# Fitting a helical minibinder to a chitin-binding domain

How can two helices cover a patch of strands and loops where oily isoleucines and flat tyrosine rings lie beside charged lysine and arginine? A binder must bury the nonpolar surface without leaving polar groups short of partners. The target here is a chitin-binding type-2 domain-containing protein from the repleta group.

Target sequence: MWLRILISLILVQYLNAECDVCQTNRAACHSQNTYSICINGEASKKVITCPTNYVCTGGKYICYPESHNDPICKPVVDLNAYCNAIGKATSYENKDDPTCKSFIYCYENGSTGQLLGRIYQCSNPNKPYFNGVECDAVKPDSCT

Starting minibinder, 63 residues: GSEEEIDERILNLIKNFPSTIEDLAEIFEEAKEKGASPEEIADYIEYIIEIHLPMIREVLEQQ

This is the structural model for those sequences.
Amino acid sequence: MWLRILISLILVQYLNAECDVCQTNRAACHSQNTYSICINGEASKKVITCPTNYVCTGGKYICYPESHNDPICKPVVDLNAYCNAIGKATSYENKDDPTCKSFIYCYENGSTGQLLGRIYQCSNPNKPYFNGVECDAVKPDSCT
Amino acid sequence: GSEEEIDERILNLIKNFPSTIEDLAEIFEEAKEKGASPEEIADYIEYIIEIHLPMIREVLEQQ
């Protein structure tokens, strides 16, 4: 029982579990510096950007200076680690790209069975915005 | 800071207040569509003001 609990806790820390989820401050962070106000425990549709050099946190005032605070939505610096932590070979939002014109593609390494991650651009000019599932013509509200 | 510097800080706060008037209207319309009472709308207004208080106080406390 303890080992399974410890393993579960370890697996959770490799995911952005609190990203896109309403926190006790009544906001849901969607990127390092964007959030929505929560209505009835769900993120509202309007996405708000923190002031320049501020990051979105679980703190009372939501946005705090980046120099002294860590964002809830962690930047993805190791794509292979990101893909292996999730463990599912599909496409994901690139939250570090505010334009939404790129996505993270997780795929299996045929020789090791581990996942690899790579950033791709939406290549069809008629469908330039990644919507969380696929590249599409409609720009999500959160995108610049 | 000079008076011009303080004005710039106030303008930056206004520009970066989380919502333009349009943004606030969208949030309140969504809350109303989800059944928010007038008291709950007032609570959202107080909450929005509260989350900006540190930046407002910083501007007001500058010399």

All structures and binding outcomes here are computed predictions, not measurements. Each step makes one or more swaps in the working design, the best binder so far. Residues belong to the binder unless marked as the target's.

## The two helices against the target's strands

Q: What does Pro54→Phe in helix 2 do?

A: Predicted binding is about the same, so proline stays. The ring keeps proline's contact with target Tyr61 and adds target Tyr64. Other contacts come and go, including a lost hydrogen bond from Tyr47 to the backbone of target Arg26, so gains and losses may cancel.

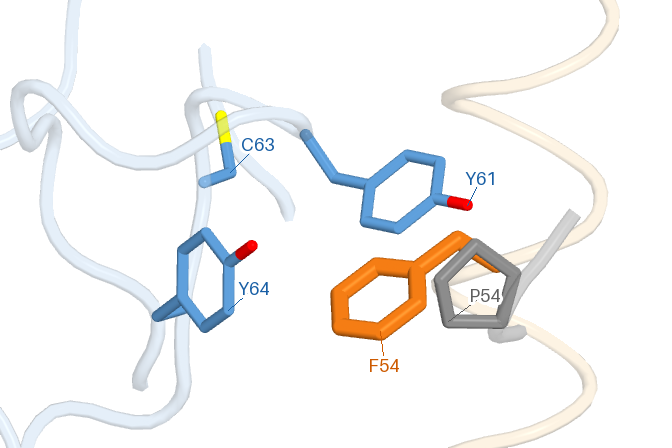
Pro54→Phe beside target Tyr61, Cys63 and Tyr64, with the old side chain gray, the new one orange and target residues blue. In every panel, a dashed line is a polar contact in that particular model; the discussion ignores those that don't recur across predictions.

Q: What if Pro54→Phe comes with Ile27→Val in helix 1 and His52→Tyr in helix 2?

A: Predicted affinity increases, and all three swaps enter the working design. The binder shifts: Val27 retains target Lys46 and adds target Ile37, Phe54 again spans two tyrosines, and Tyr52 grazes target Pro51. Asn12 gains a hydrogen bond to the backbone of target Thr52. Phe54 was insufficient alone, but no single swap can claim the gain.

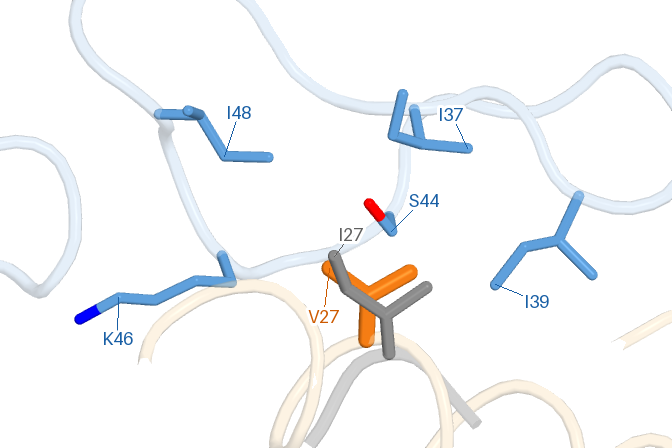
Ile27→Val near target Ile37, Ile39, Lys46 and Ile48.

Q: How does Leu13→Phe in helix 1 fare?

A: It is a far poorer predicted binder and is dropped. Both side chains lie against target Pro51 and Tyr54, but Asn16 loses its hydrogen bond to the backbone of target Thr49, and Thr20 leaves target Ile48. The larger ring may push this stretch of helix out of place.

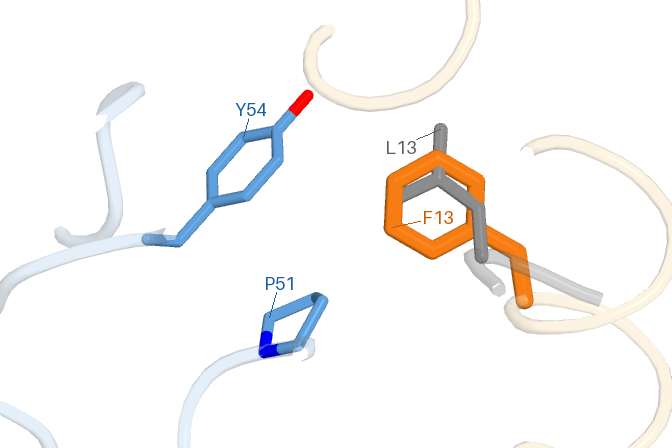
Leu13→Phe beside target Pro51 and Tyr54.

Q: What follows from Asp23→Asn with Glu30→Lys, both in helix 1?

A: Predicted binding is much weaker, and neither is kept. Asp23 had formed a salt bridge with target Lys46, and Glu30 a hydrogen bond to the backbone of target Lys45. The variant cannot be placed reliably, but removing two negative charges and adding a positive one near these lysines is a plausible cause.

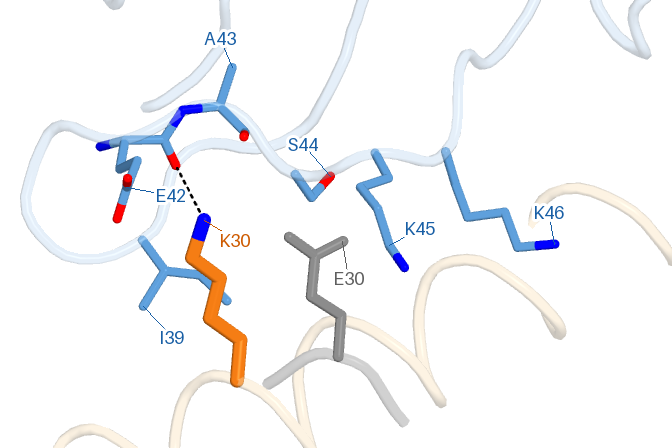
Glu30→Lys near target Ile39, Ser44, Lys45 and Lys46.

Q: And Glu30→Lys with Ala31→Val in helix 1 and Ile51→Phe in helix 2?

A: This set is expected to hurt greatly and is discarded. Before the swaps, Glu30 and Ala31 touched target Ile39, while Ile51 met target Tyr61 and Ile62. With no dependable model of the new complex, charge reversal and crowding both remain possible explanations.

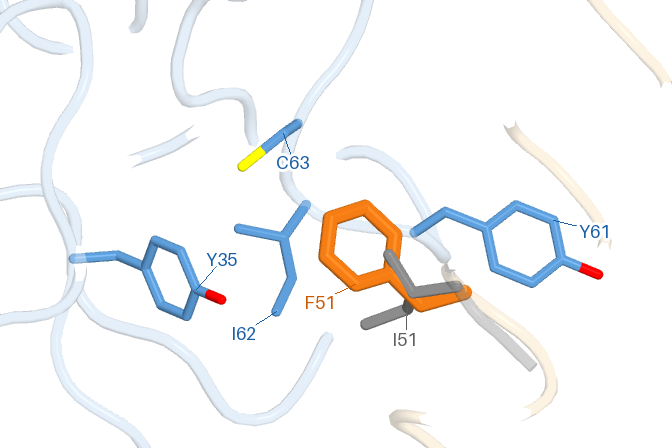
Ile51→Phe among target Tyr35, Tyr61, Ile62 and Cys63.

Q: What does Ile51→Leu do alone?

A: Predicted affinity hardly moves, so isoleucine remains. Leucine has the same size and oily character, and it covers the same target residues, Tyr61 and Ile62.

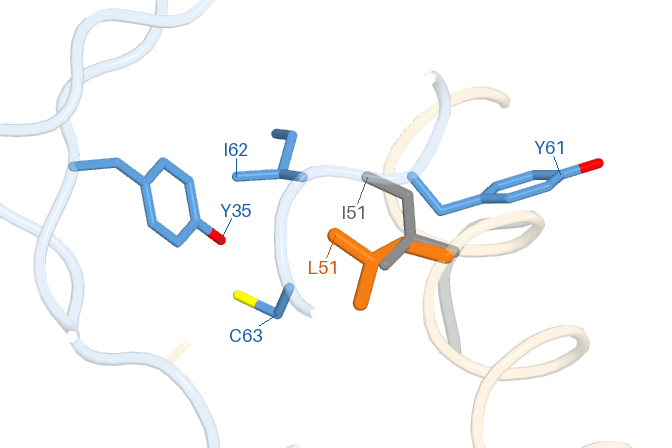
Ile51→Leu among target Tyr35, Tyr61, Ile62 and Cys63.

Q: How do Glu26→Gln and Val27→Phe in helix 1 fare with Phe54→Arg in helix 2?

A: Predicted affinity decreases sharply, and the working design stands. Glutamine lacks the charge that paired Glu26 with target Lys46, phenylalanine adds bulk where valine met target Ile37, and arginine replaces the ring against target Tyr61 and Tyr64. Any of these could matter, as the new arrangement is too uncertain to read.

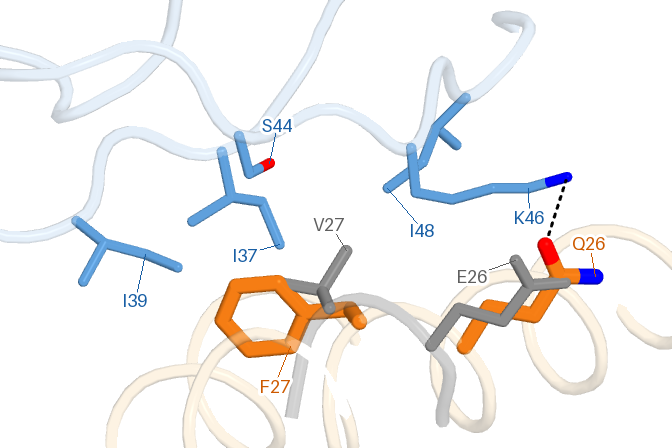
Val27→Phe and Glu26→Gln near target Ile37, Ile39 and Lys46.

Q: What about Leu13→Tyr with Asp23→Leu in helix 1?

A: The pair is predicted to weaken binding greatly and is set aside. No trustworthy placement emerges. Leucine cannot reproduce the salt bridge from Asp23 to target Lys46, and tyrosine may be too large for the spot Leu13 fills beside target Pro51 and Tyr54.

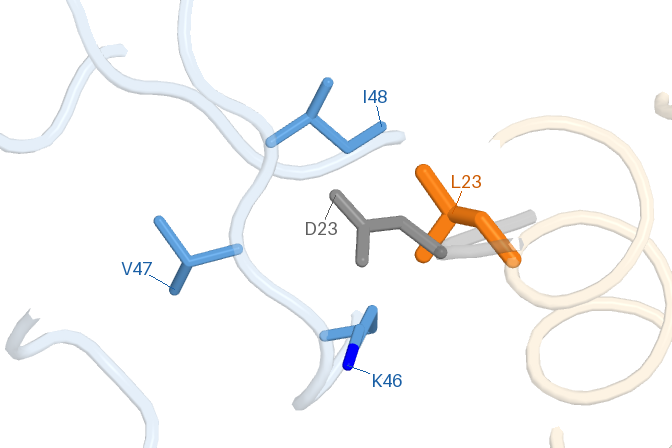
Asp23→Leu beside target Lys46, Val47 and Ile48.

Q: What happens with Leu13→Ile in helix 1 and Ile51→Thr in helix 2?

A: Predicted binding is stronger, and both swaps carry forward. Ile13 keeps target Tyr54 but leaves target Pro51, while Thr51 keeps target Tyr61 but no longer rests against target Ile62. Binder Ile48 newly reaches target Ile37. The two side chains, both branched close to the backbone, may together let the helices settle differently.

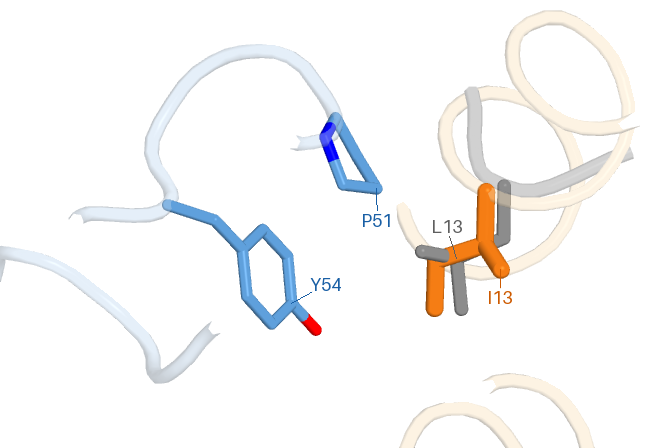
Leu13→Ile beside target Pro51 and Tyr54.

## The rim and the positions behind it

Q: What is the effect of Asp7→Leu and Leu11→Ala, early in helix 1?

A: Predicted binding is essentially unchanged, and neither is adopted. These positions make no consistent contact with the target before or after, which probably explains their tolerance.

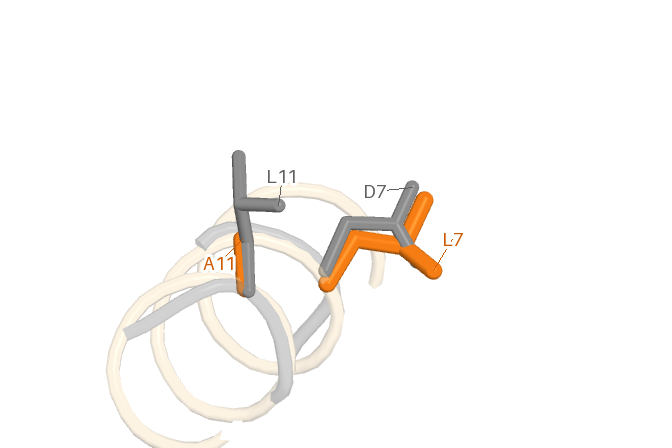
Asp7→Leu and Leu11→Ala, with no target residue close enough to draw.

Q: What does Asp43→Glu in helix 2 change?

A: Predicted affinity stays level, so aspartate remains. Its salt bridge with target Arg26 gives way to a glancing contact from the longer glutamate, suggesting that this charge pair contributes little.

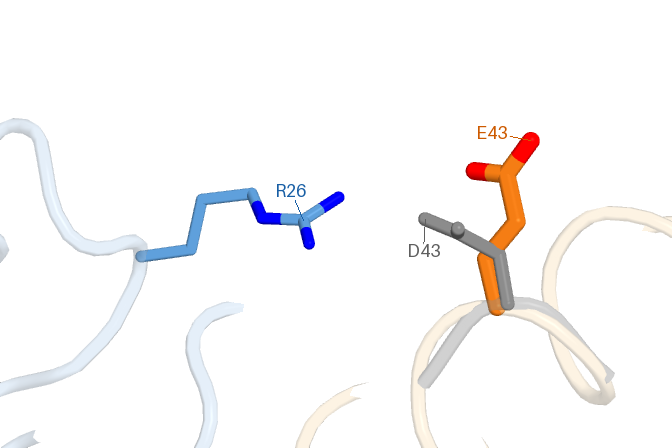
Asp43→Glu beside target Arg26.

Q: How about Glu22→Lys in helix 1 with Glu58→Phe in helix 2?

A: The result is a comparable predicted binder and is not retained. Neither glutamate had a steady target partner. Lys22 still has none, while Phe58 reaches target Pro65. Tyr44 loses contact with target Arg26, possibly offsetting that addition.

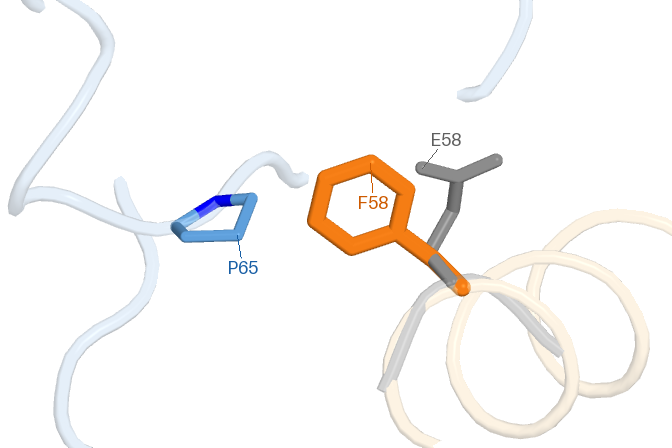
Glu58→Phe beside target Pro65.

Q: What comes of combining Leu11→Ala, Asp43→Glu and, in the connecting loop, Ala36→Val?

A: There is little change in predicted binding, and the working design stands. Ala11 stays clear of the target, Val36 only brushes target Ile39 and Asn40, and position 43 again gives up its salt bridge with target Arg26.

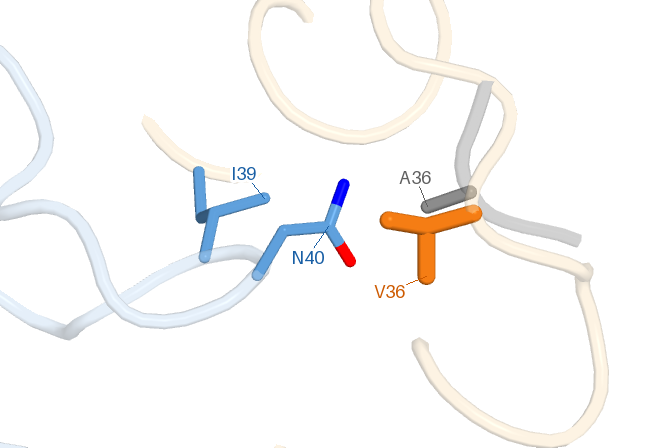
Ala36→Val near target Ile39 and Asn40.

Q: What does Phe28→Leu in helix 1 do?

A: It is predicted to strengthen binding and joins the working design. Neither side chain steadily touches the target. Elsewhere, Tyr44 leaves target Arg26 and Tyr47 loses a hydrogen bond to the backbone of target Lys60, so the contacts do not explain the gain. Altered packing within the binder is one possibility.

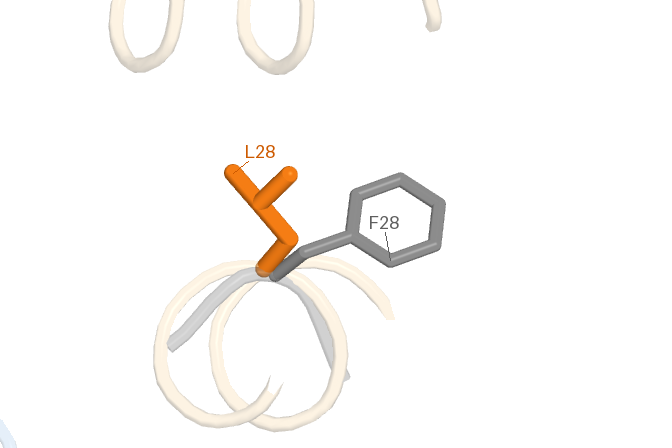
Phe28→Leu, with no target residue close enough to draw.

## Along the contact faces of both helices

Q: How do Tyr47→Ser and Glu58→Phe in helix 2 fare together?

A: They make a better predicted binder, and both are kept. Tyr47 had hydrogen-bonded to the backbone of target Asn25 and leaned on target Ile62; serine only skims them. Phe58 covers target Pro65 and His68, where glutamate scarcely reached the proline. Tyr44 gains target Arg26 and Ile39. A smaller residue 47 may let its neighbors approach, though this step isolates neither swap.

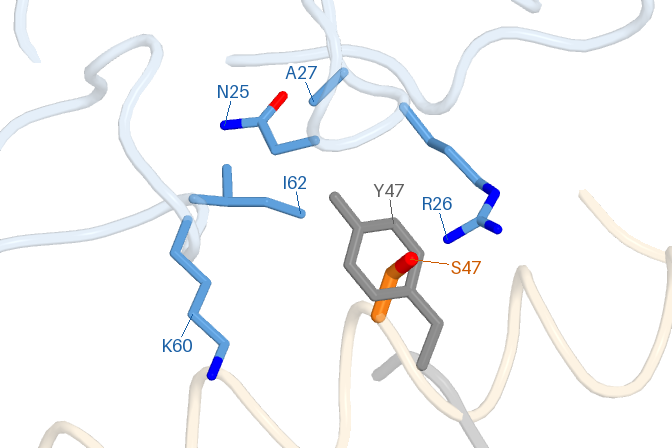
Tyr47→Ser near target Asn25, Arg26 and Ile62.

Q: What is the outcome of Asp43→Ser in helix 2?

A: Predicted affinity is similar, and aspartate stays. A hydrogen bond to target Arg26 replaces the salt bridge and packing there, another sign that this position may not need a charge.

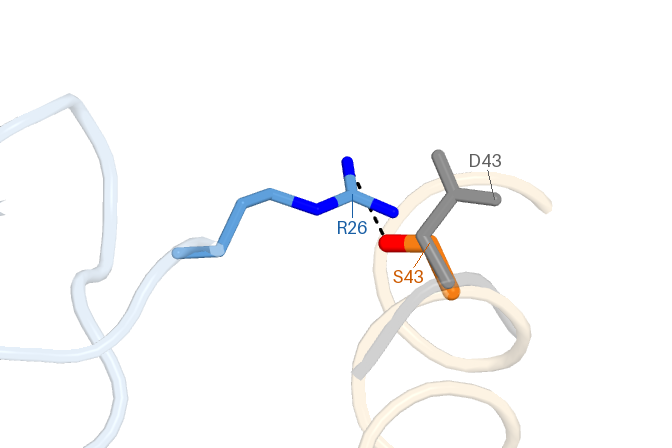
Asp43→Ser beside target Arg26.

Q: What about Thr20→Ser in helix 1 with Ser47→Gln in helix 2?

A: Predicted binding is weaker, so both are dropped. Without threonine's methyl group, residue 20 hardly reaches target Ile48. Gln47 restores tyrosine's former contacts with target Asn25 and Ile62, but Asp43 and Tyr44 lose their packing against target Arg26. These losses may outweigh the new hydrogen bonds.

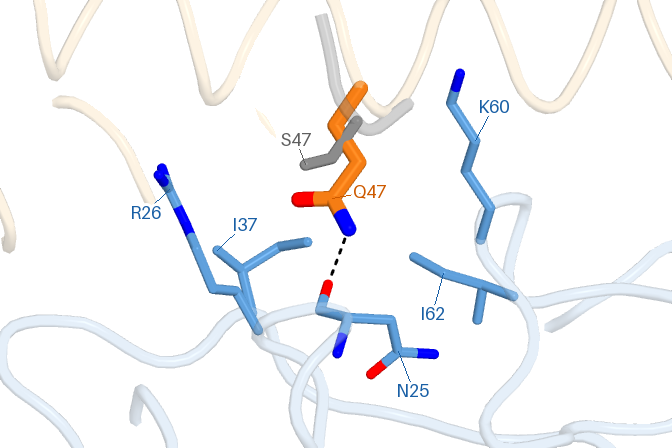
Ser47→Gln near target Asn25, Arg26, Ile37 and Ile62.

Q: What does Val59→Tyr do near the end of helix 2?

A: It leaves predicted binding about where it was and is not adopted. Tyrosine lies against target Tyr54, which valine only grazed, and Tyr52 gains target Pro51. More contact evidently need not raise predicted affinity.

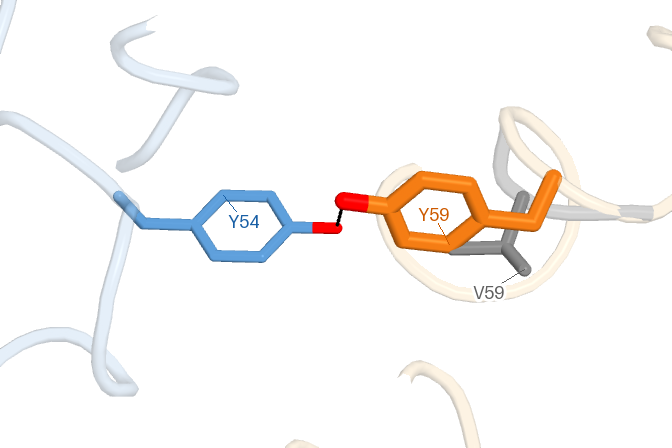
Val59→Tyr beside target Tyr54.

Q: How does Ala31→Leu in helix 1 fare?

A: Predicted affinity decreases steeply, so alanine stays. Both side chains touch target Ile39, but with leucine present, Tyr44 loses that residue and Glu30 no longer lies against target Lys45. Although hydrogen bonds form elsewhere, the extra bulk probably disturbs a close fit.

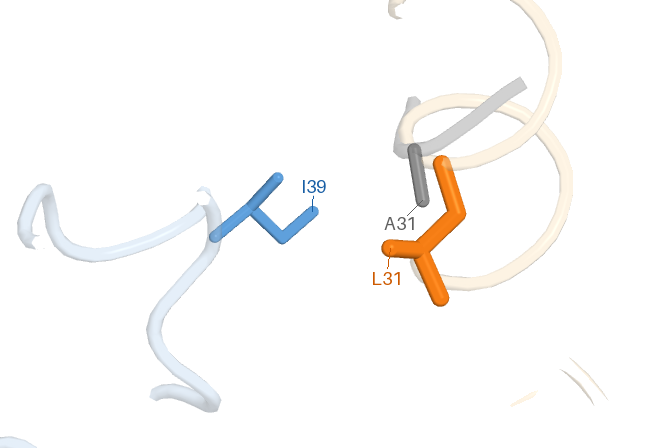
Ala31→Leu beside target Ile39.

## The interface as a whole

The best design carries Leu13→Ile, Ile27→Val, Phe28→Leu, Tyr47→Ser, Ile51→Thr, His52→Tyr, Pro54→Phe and Glu58→Phe. It is a far better predicted binder than the start, and its interface is modeled with confidence.

Final sequence: GSEEEIDERILNIIKNFPSTIEDLAEVLEEAKEKGASPEEIADYIESIIETYLFMIRFVLEQQ

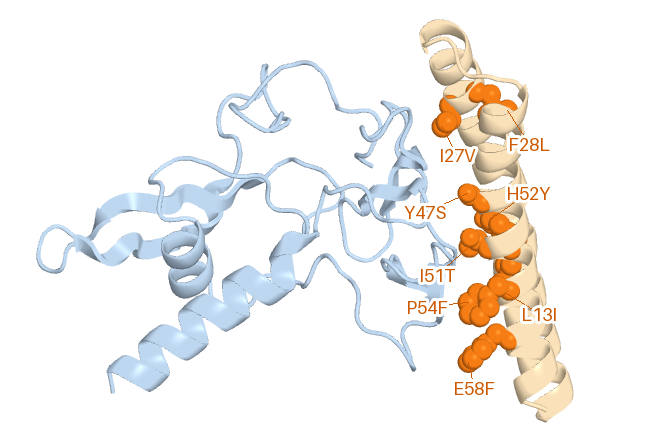
The final complex, with the target pale blue, the binder pale orange and side chains that differ from the start as orange spheres.

On helix 1, the predictions favor acidic side chains facing the target's lysines: Asp23 and Glu26 pair with target Lys46, and Glu30 hydrogen-bonds to the backbone of target Lys45. Asn12 and Asn16 add hydrogen bonds to the target backbone. Compact residues supply the packing, with Ile13 on target Tyr54, Thr20 on target Ile48, Val27 on target Ile37 and Ala31 on target Ile39. Away from the target, leucine is preferred to phenylalanine at 28.

On helix 2, they favor small polar residues at 47 and 51, combined with aromatic rings at 54 and 58 that span target Tyr61, Tyr64, Pro65 and His68, although these gains all came in groups. Tyr44, Ile48 and Met55 add broad nonpolar contact, while position 43 tolerates aspartate, glutamate or serine.

The predictions argue most directly against an aromatic ring at 13 or a bulky residue at 31. On the less certain evidence of combined swaps, they also favor avoiding any loss or reversal of negative charge at 23, 26 and 30.